# A nanobody at the strands of an immunity protein

An aspartate sat on a strand of our target, next to two glycines, with a tyrosine and two arginines from the starting nanobody gathered around it. The target was the Immunity protein 40 domain-containing protein from Bacteroidales.

Target sequence: MKKYYSLMELGIDAYAFPKQQALIIISKLKEKYVPILGGDVYCLNNRLITDSYDSWYCNLEAGETQQHFVERSCLVAKKYIENYPENDIVKKLFSIVTETDIFKYIE

Starting nanobody: EVQLVESGGGVVQPGGSLRLSCAASGFTISDYPMYWYRQAAGIERELIAAISPYGRRRYVDSVKGRFTISRDNSENTMYLQMNSLRAEDTGLYYCARGDRDTSIVGFRSGQIDSWGQGTLVTVSS

Backbone model:
């Protein structure tokens, strides 16, 4: 299984990641103090990528510090991805949305 | 009280256009994933388009390139621009707000907590 997949076949200029790689990226974003604004879920079945239309999001709350927002948004993303159901036939891919390009964190 | 009110449906010829509106009240539309569904007679509602809180737009294959979802946060309103309409686009169109399930700290497309009453689109020659 690749570490990341292009979503261009769906007309989306972004990448999606298997669960394990997505969790690694979240850890790196937390270390760099980069909050996670949300993400989307896609299905991978025999090399075909389809959209599940599932997503999550995390907005800064009133009175929340930037440090707390980074920690909370990364935790929200981690919990969502860890608890997302998948099986051996249809694997799931997760896009992760930040304010800046996430590409530098995928390796 | 959360309310979603669709408008803009009507009768149109194949190849025509319609713009649907979904006026939201009781919540801020950009805080939730928002959806358009449609239902043809005798069929379950089907998702056709989605917009995330951060503005990513998503479409099923049957409407890609013809339909555009959008929102105006200052008017608290979501839209569906429908172009190149076909007979198979006939149906009742619903806007929907995604459920905020805090136990899984996110949203799933099959989890809808609020529906509008629908607006009818008829495409006939």
């Amino acid at each position: 299984m690749k570490k990341y997949y292009s979503l261009m076949e769906l007309g989306i200029d972004a990448y999606a990641f298997p669960k394990q790689q997505a969790l690694i990226i979240i850890s790196k974003l937390k270390e760099k103090y980069v909050p996670i604004l949300g993400g989307d879920v896609y299905c991978l079945n025999n090399r075909l990528i389809t959209d599940s239309y599932d997503s999550w999001y995390c907005n800064l709350e009133a009175g929340e510090t930037q440090q707390h927002f980074v920690e909370r948004s990364c935790l929200v993303a981690k919990k969502y991805i860890e608890n997302y159901p998948e099986n051996d036939i249809v694997k799931k891919l997760f896009s992760i949305v930040t304010e800046t390009d996430i590409f530098k964190y995928i390796e | 009280e959360v309310q979603l009110v669709e408008s803009g449906g009507g009768v149109v010829q194949p190849g025509g256009s319609l713009r649907l509106s979904c006026a939201a009240s009781g919540f801020t539309i950009s805080d939730y994933p928002m959806y358009w569904y449609r239902q043809a007679a005798g069929i379950e509602r089907e998702l056709i388009a989605a917009i995330s809180p951060y503005g990513r737009r998503r479409y099923v294959d049957s409407v890609k390139g013809r339909f555009t979802i959008s929102r105006d946060n200052s008017e608290n309103t979501m839209y569906l621009q429908m172009n190149s309409l076909r007979a198979e686009d006939t149906g009742l169109y619903y806007c929907a707000r995604g459920d905020r399930d805090t136990s899984i700290v996110g949203f799933r497309s099959g989890q809808i907590d609020s529906w509008g009453q629908g607006t009818l689109v008829t495409v006939s020659s």

Nobody measured binding here, and every structure and outcome came from computational prediction. Each candidate was made from, and compared with, the best design so far, which I'll call the parent sequence. Numbering runs sequentially along each chain, not by an antibody scheme.

## The CDR3 loop

We began with Phe107Met. The backbone of the binder's Phe107 made hydrogen bonds to the target's Ser55 backbone and Tyr80.

This candidate was predicted to bind better and became the parent sequence. Yet methionine only grazed target Tyr53, and both bonds disappeared, as did one from binder Asp31 to target Tyr57. Binder Arg56 gained packing against target Asp40, but the contacts did not readily explain the improvement.

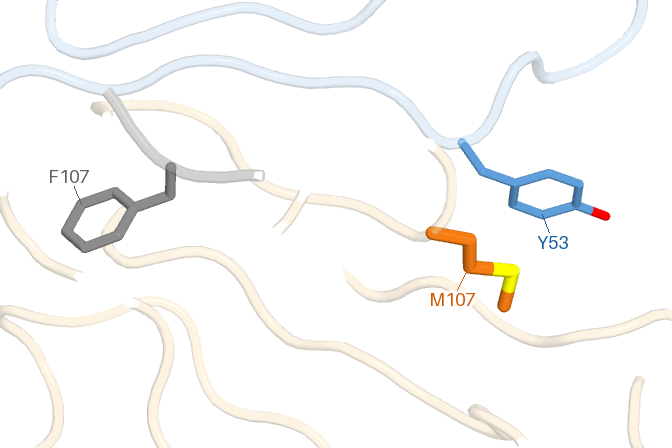
Phe107Met near target Tyr53, with the old binder overlaid on the new pose, the old side chain gray, the new one orange and the target blue. Throughout, dashed lines are the polar contacts of just the one model drawn; the description keeps to bonds found in a majority of the models.

Next came Asp99Ser/Gly106Ser. Asp99 brushed target Tyr57, while Gly106 had no lasting partner.

The pair was predicted to bind better, and both mutations were kept. Ser99 still only brushed Tyr57, but Ser106 hydrogen-bonded to target Asp54, which lost its packing with binder Arg108. The new bond may have helped, as may removing a negative charge near an acidic site, though neither mutation was tested alone.

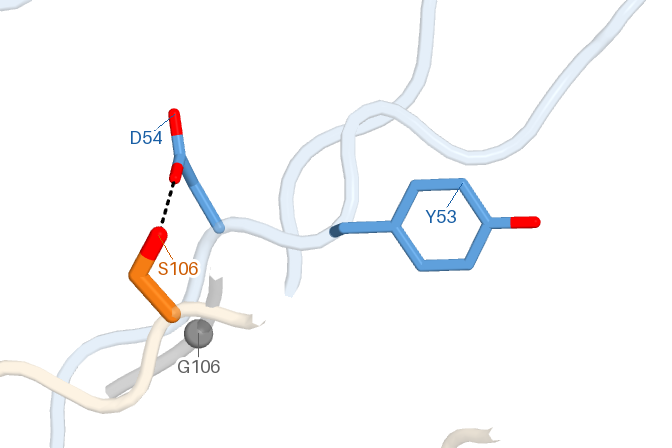
Gly106Ser beside target Tyr53 and Asp54.

## CDR2 and the acidic patch

Asp31Glu/Tyr54Phe altered CDR1 and CDR2. Asp31 bonded through its backbone to target Asn59. Tyr54 lay across the target's Leu37 to Asp40, Tyr57 and Val97, with hydrogen bonds to Asp40, Ser55 and the Gly39 backbone.

The result was predicted to bind far worse, and the nanobody could not be placed reliably. Losing the tyrosine hydroxyl was a plausible cause, although this candidate could not separate that from the longer acid at position 31.

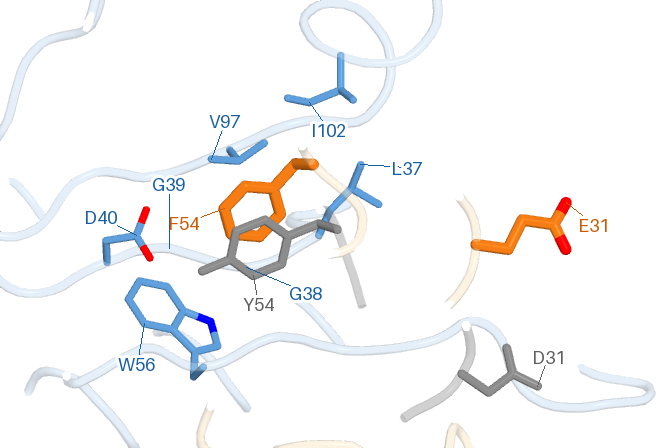
Tyr54Phe and Asp31Glu, with target residues including Leu37, Gly38, Gly39, Asp40 and Val97.

Arg58Phe/Tyr59Ile changed two CDR2 neighbors. On the target, Arg58 formed salt bridges with Asp40 and Asp51, rested against Asp51 and Tyr53, and hydrogen-bonded to Ser55 and the Asp54 backbone. Binder Tyr59 scarcely reached target Tyr53.

Predicted binding was far worse, with no dependable arrangement of the complex. Phenylalanine has no charge to offer two carboxylates, which made position 58 the likelier cause.

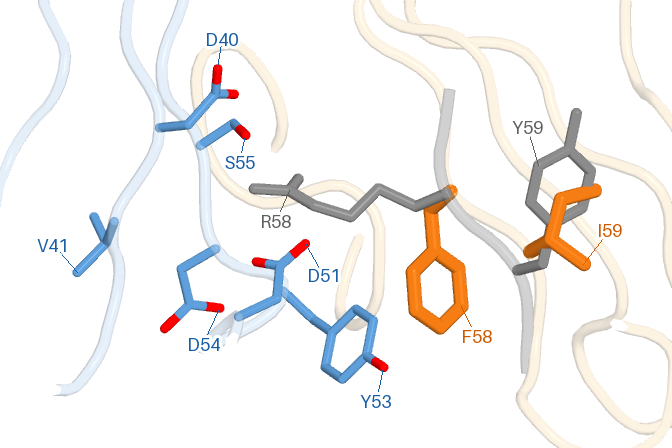
Arg58Phe/Tyr59Ile overlaid on the earlier pose, with target residues including Asp40, Asp51 and Tyr53.

Tyr54Phe/Arg58Tyr replaced two partners of target Asp40, one hydrogen-bonded and one salt-bridged.

It too was predicted to bind far worse, and its position on the target was uncertain. Removing both a hydroxyl and a positive charge probably left that aspartate poorly satisfied.

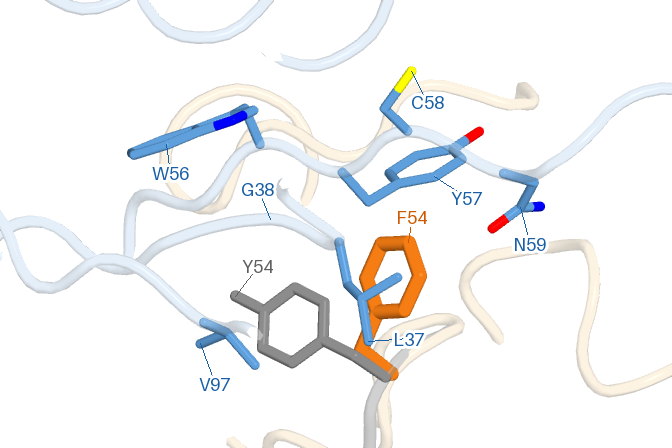
Tyr54Phe overlaid on the earlier pose, with target residues including Leu37, Gly38, Tyr57 and Val97.

Arg58Tyr/Ser103Ile combined the same arginine replacement with a mutation in CDR3, where Ser103 paired backbone to backbone with target Tyr57.

This candidate was also predicted to bind far worse. Tyr58 hydrogen-bonded to target Asp40 and leaned on target Tyr53, but the salt bridges from this position were gone. Ile103 lost the backbone bond and merely skimmed the target's Trp56, Tyr57 and Val76. Either loss could have mattered, and new contacts from binder Arg56 and Arg108 apparently did not compensate.

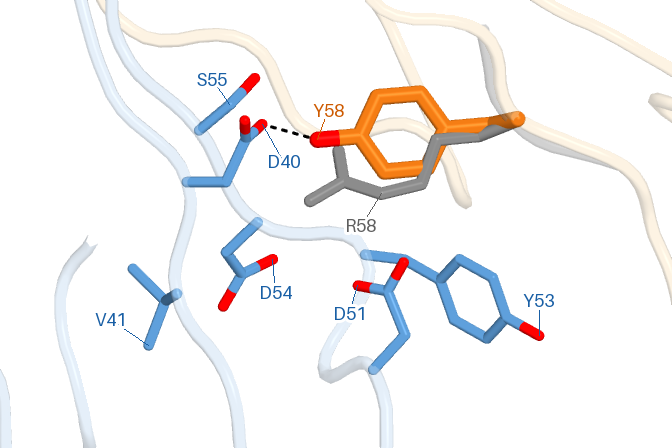
Arg58Tyr among target residues including Asp40, Asp51, Tyr53 and Ser55.

## Around the target's Tyr57

The parent sequence still carried only Asp99Ser/Gly106Ser/Phe107Met when Arg100Gly was tried. This CDR3 arginine formed a salt bridge with target Glu61.

The glycine version was predicted to bind better and was carried forward. Gly100 made only glancing contact with target Tyr57, so direct contacts did not account for the gain. Perhaps glycine let the loop settle with less strain.

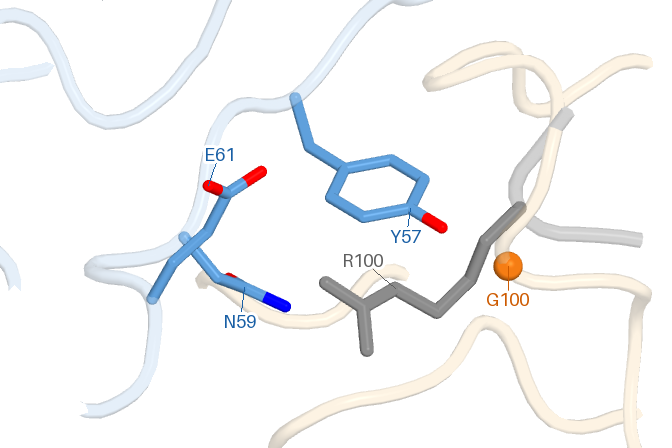
Arg100Gly near target Tyr57, Asn59 and Glu61.

In Pro53Ile/Arg108Asn, the CDR2 proline had rested on target Tyr57, and the CDR3 arginine had just reached target Ser52.

Binding was predicted to be far worse, and no trustworthy pose emerged. Proline restricts the backbone, so replacing it may have disturbed the loop presenting binder Tyr54, although position 108 could have contributed.

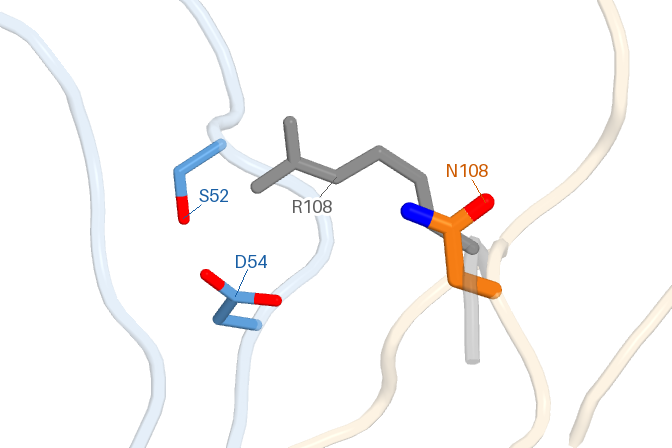
Arg108Asn overlaid on the earlier pose, beside target Ser52 and Asp54.

## The strand through Gly38 and Gly39

Pro53Gln/Tyr54Ile exchanged that same proline together with the ring covering the target's two glycines.

Again the candidate was predicted to bind far worse, without a reliable placement. Glycines leave a strand's backbone exposed, which probably suited a flat ring better than a branched isoleucine. The missing proline remained another possible cause.

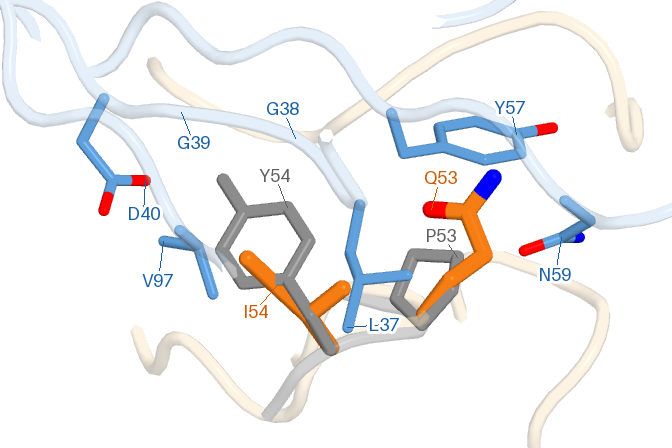
Pro53Gln/Tyr54Ile overlaid on the earlier pose, with target residues including Gly38, Gly39, Asp40 and Tyr57.

Then came Tyr54Phe alone. In the parent sequence, the tyrosine covered the strand and hydrogen-bonded to the target's Asp40 and Gly39 backbone.

With just one oxygen removed, the nanobody was predicted to bind far worse. Phenylalanine still lay against target Leu37, Gly38, Gly39, Tyr57 and Val97, but it lost both hydrogen bonds and the packing on Asp40. This was the cleanest evidence that the ring also needed a polar group.

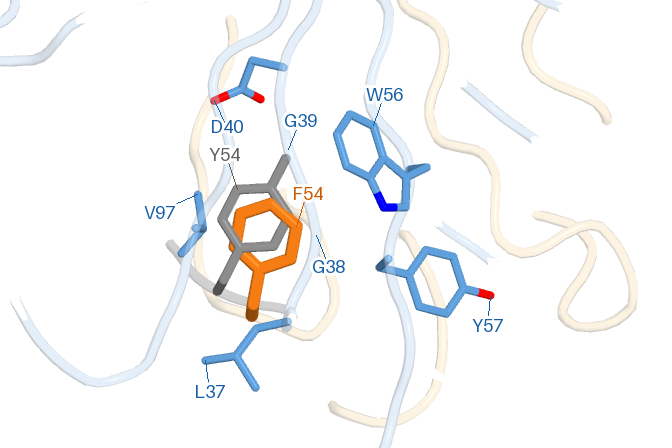
Tyr54Phe against target Leu37 to Asp40, Trp56, Tyr57 and Val97.

Tyr54His/Met107Phe put a different ring on that strand and returned position 107 to phenylalanine. By now, Met107 lay against target Tyr53 and shared a backbone hydrogen bond with it.

This combination was predicted to bind better and became the parent sequence. His54 kept most of the packing and the bonds to target Gly39 and Asp40, while Phe107 kept the backbone bond. Histidine, like tyrosine, is flat and can donate a hydrogen bond, which likely explained its fit. Which mutation supplied the gain was unresolved.

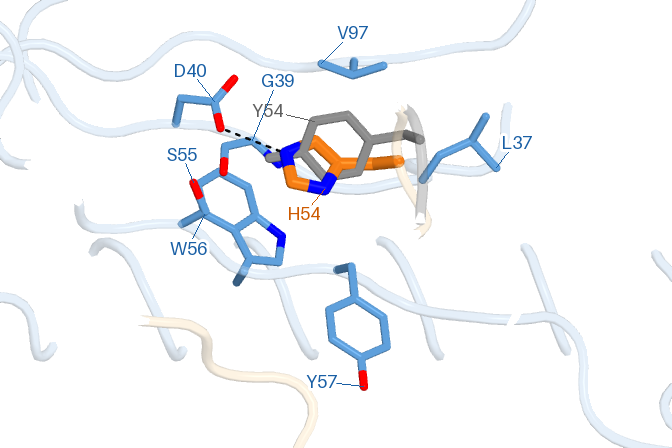
Tyr54His with target residues including Leu37, Gly39, Asp40 and Val97.

## The CDR1 loop

Pro33Ser replaced another binder proline that sat against target Tyr57.

It was predicted to bind far worse, leaving no credible model of the complex. The small, polar serine may have sacrificed both the packing on the tyrosine ring and the local rigidity.

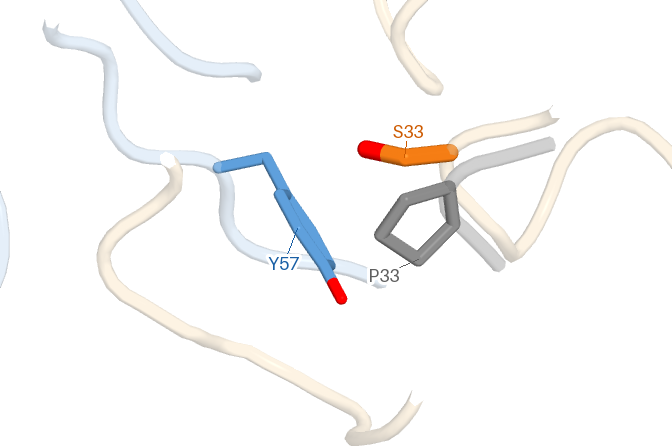
Pro33Ser beside target Tyr57.

Ile29Leu changed a residue with no persistent target contact.

Predicted binding stayed about the same, and the parent sequence kept isoleucine. Leucine also stayed clear of the target, consistent with a conservative swap outside the interface.

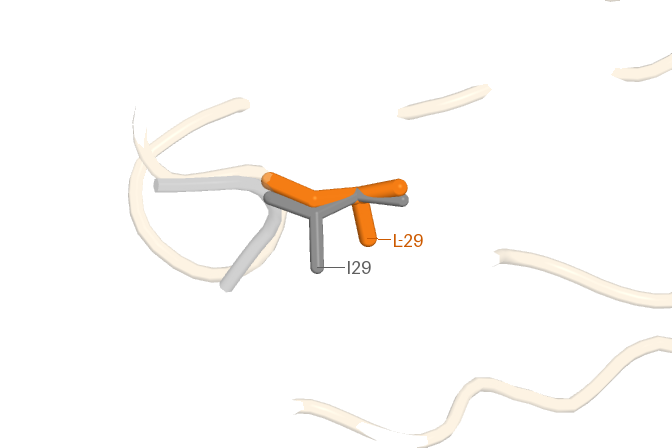
Ile29Leu, with no target residue near enough to draw.

## Across CDR2 and CDR3

Ser52Met enlarged a CDR2 residue that likewise had no regular partner on the target.

This candidate was predicted to bind better and was retained. Methionine made no steady contact either. Elsewhere, binder His54 gained packing on target Asp40, binder Ser103 replaced Val105 against target Tyr57, and binder Arg56 lost a salt bridge to target Asp51. The benefit was presumably indirect, perhaps through the shape of CDR2.

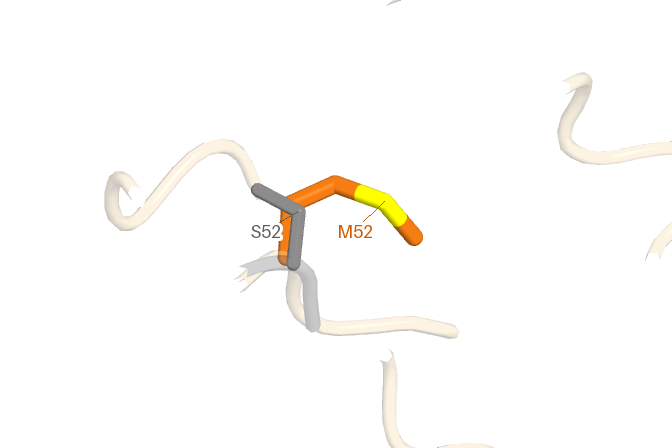
Ser52Met, with no target residue close enough to show.

His54Tyr restored tyrosine where histidine covered the target's Leu37 to Asp40 and Val97 and hydrogen-bonded to Asp40.

The two versions were predicted to bind about equally well, so histidine stayed. Tyrosine kept the Asp40 bond and added others to the target's Ser55 and Gly39 backbone. Either ring seemed sufficient, provided it could bond to the aspartate.

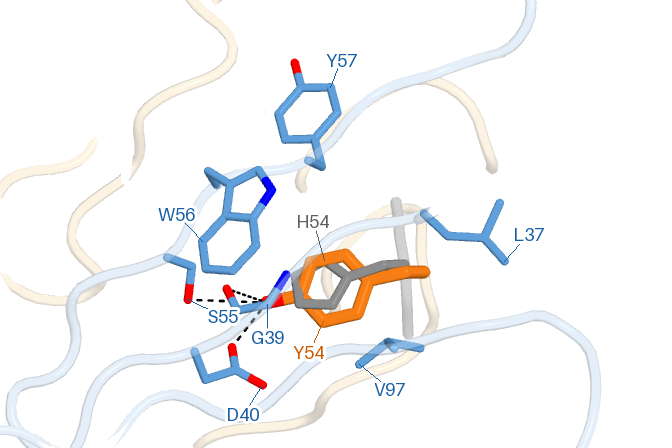
His54Tyr with target residues including Gly39, Asp40, Ser55 and Tyr57.

Ser99Phe/Phe107Trp enlarged two CDR3 side chains. Ser99 lightly touched target Tyr57, while Phe107 both packed and paired backbones with target Tyr53.

The candidate was predicted to bind far worse and was dropped. Trp107 kept those contacts and added a hydrogen bond to the Tyr53 backbone, while Phe99 hardly engaged Tyr57. Some contacts appeared elsewhere, but binder His54, Arg58 and Ser103 lost packing on target Asp40, Tyr53 and Tyr57, respectively. Bulk at either position may have shifted the loops.

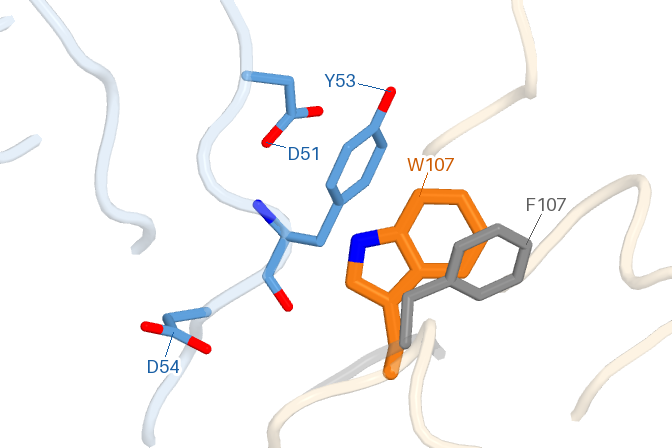
Phe107Trp near target Asp51, Tyr53 and Asp54.

## The whole interface

The best design was the Ser52Met candidate, which differed from the start by Ser52Met/Tyr54His/Asp99Ser/Arg100Gly/Gly106Ser. It was predicted to bind far better than the starting nanobody, with a confidently modelled interface.

Final sequence: EVQLVESGGGVVQPGGSLRLSCAASGFTISDYPMYWYRQAAGIERELIAAIMPHGRRRYVDSVKGRFTISRDNSENTMYLQMNSLRAEDTGLYYCARGSGDTSIVSFRSGQIDSWGQGTLVTVSS

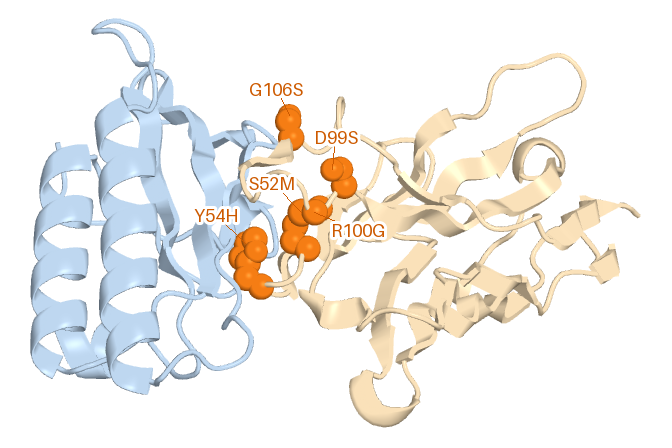
The whole final complex, with the target pale blue, the binder pale orange and the side chains that differ from the start as orange spheres.

So what did this target want? At binder position 54, the predictions favored histidine or tyrosine, a flat ring able to cover the target's glycines and hydrogen-bond to its Asp40. They favored keeping Arg58 between target Asp40 and Asp51, although it was only ever replaced in double mutations. Binder Arg56, never varied, supplied another salt bridge to Asp40. Prolines suited the contact with target Tyr57, with firmer evidence at binder position 33 than at 53.

In CDR3, the favored design paired the backbones of Ser103, Val105 and Phe107 with target Tyr57, Ser55 and Tyr53, and bonded Ser106 to target Asp54. The predictions also preferred Gly100 and Met52 in the binder, probably for indirect reasons. They argued against phenylalanine at 54 and serine at 33 and, more tentatively, against neutral aromatics at 58 or added bulk at 99 and 107 together.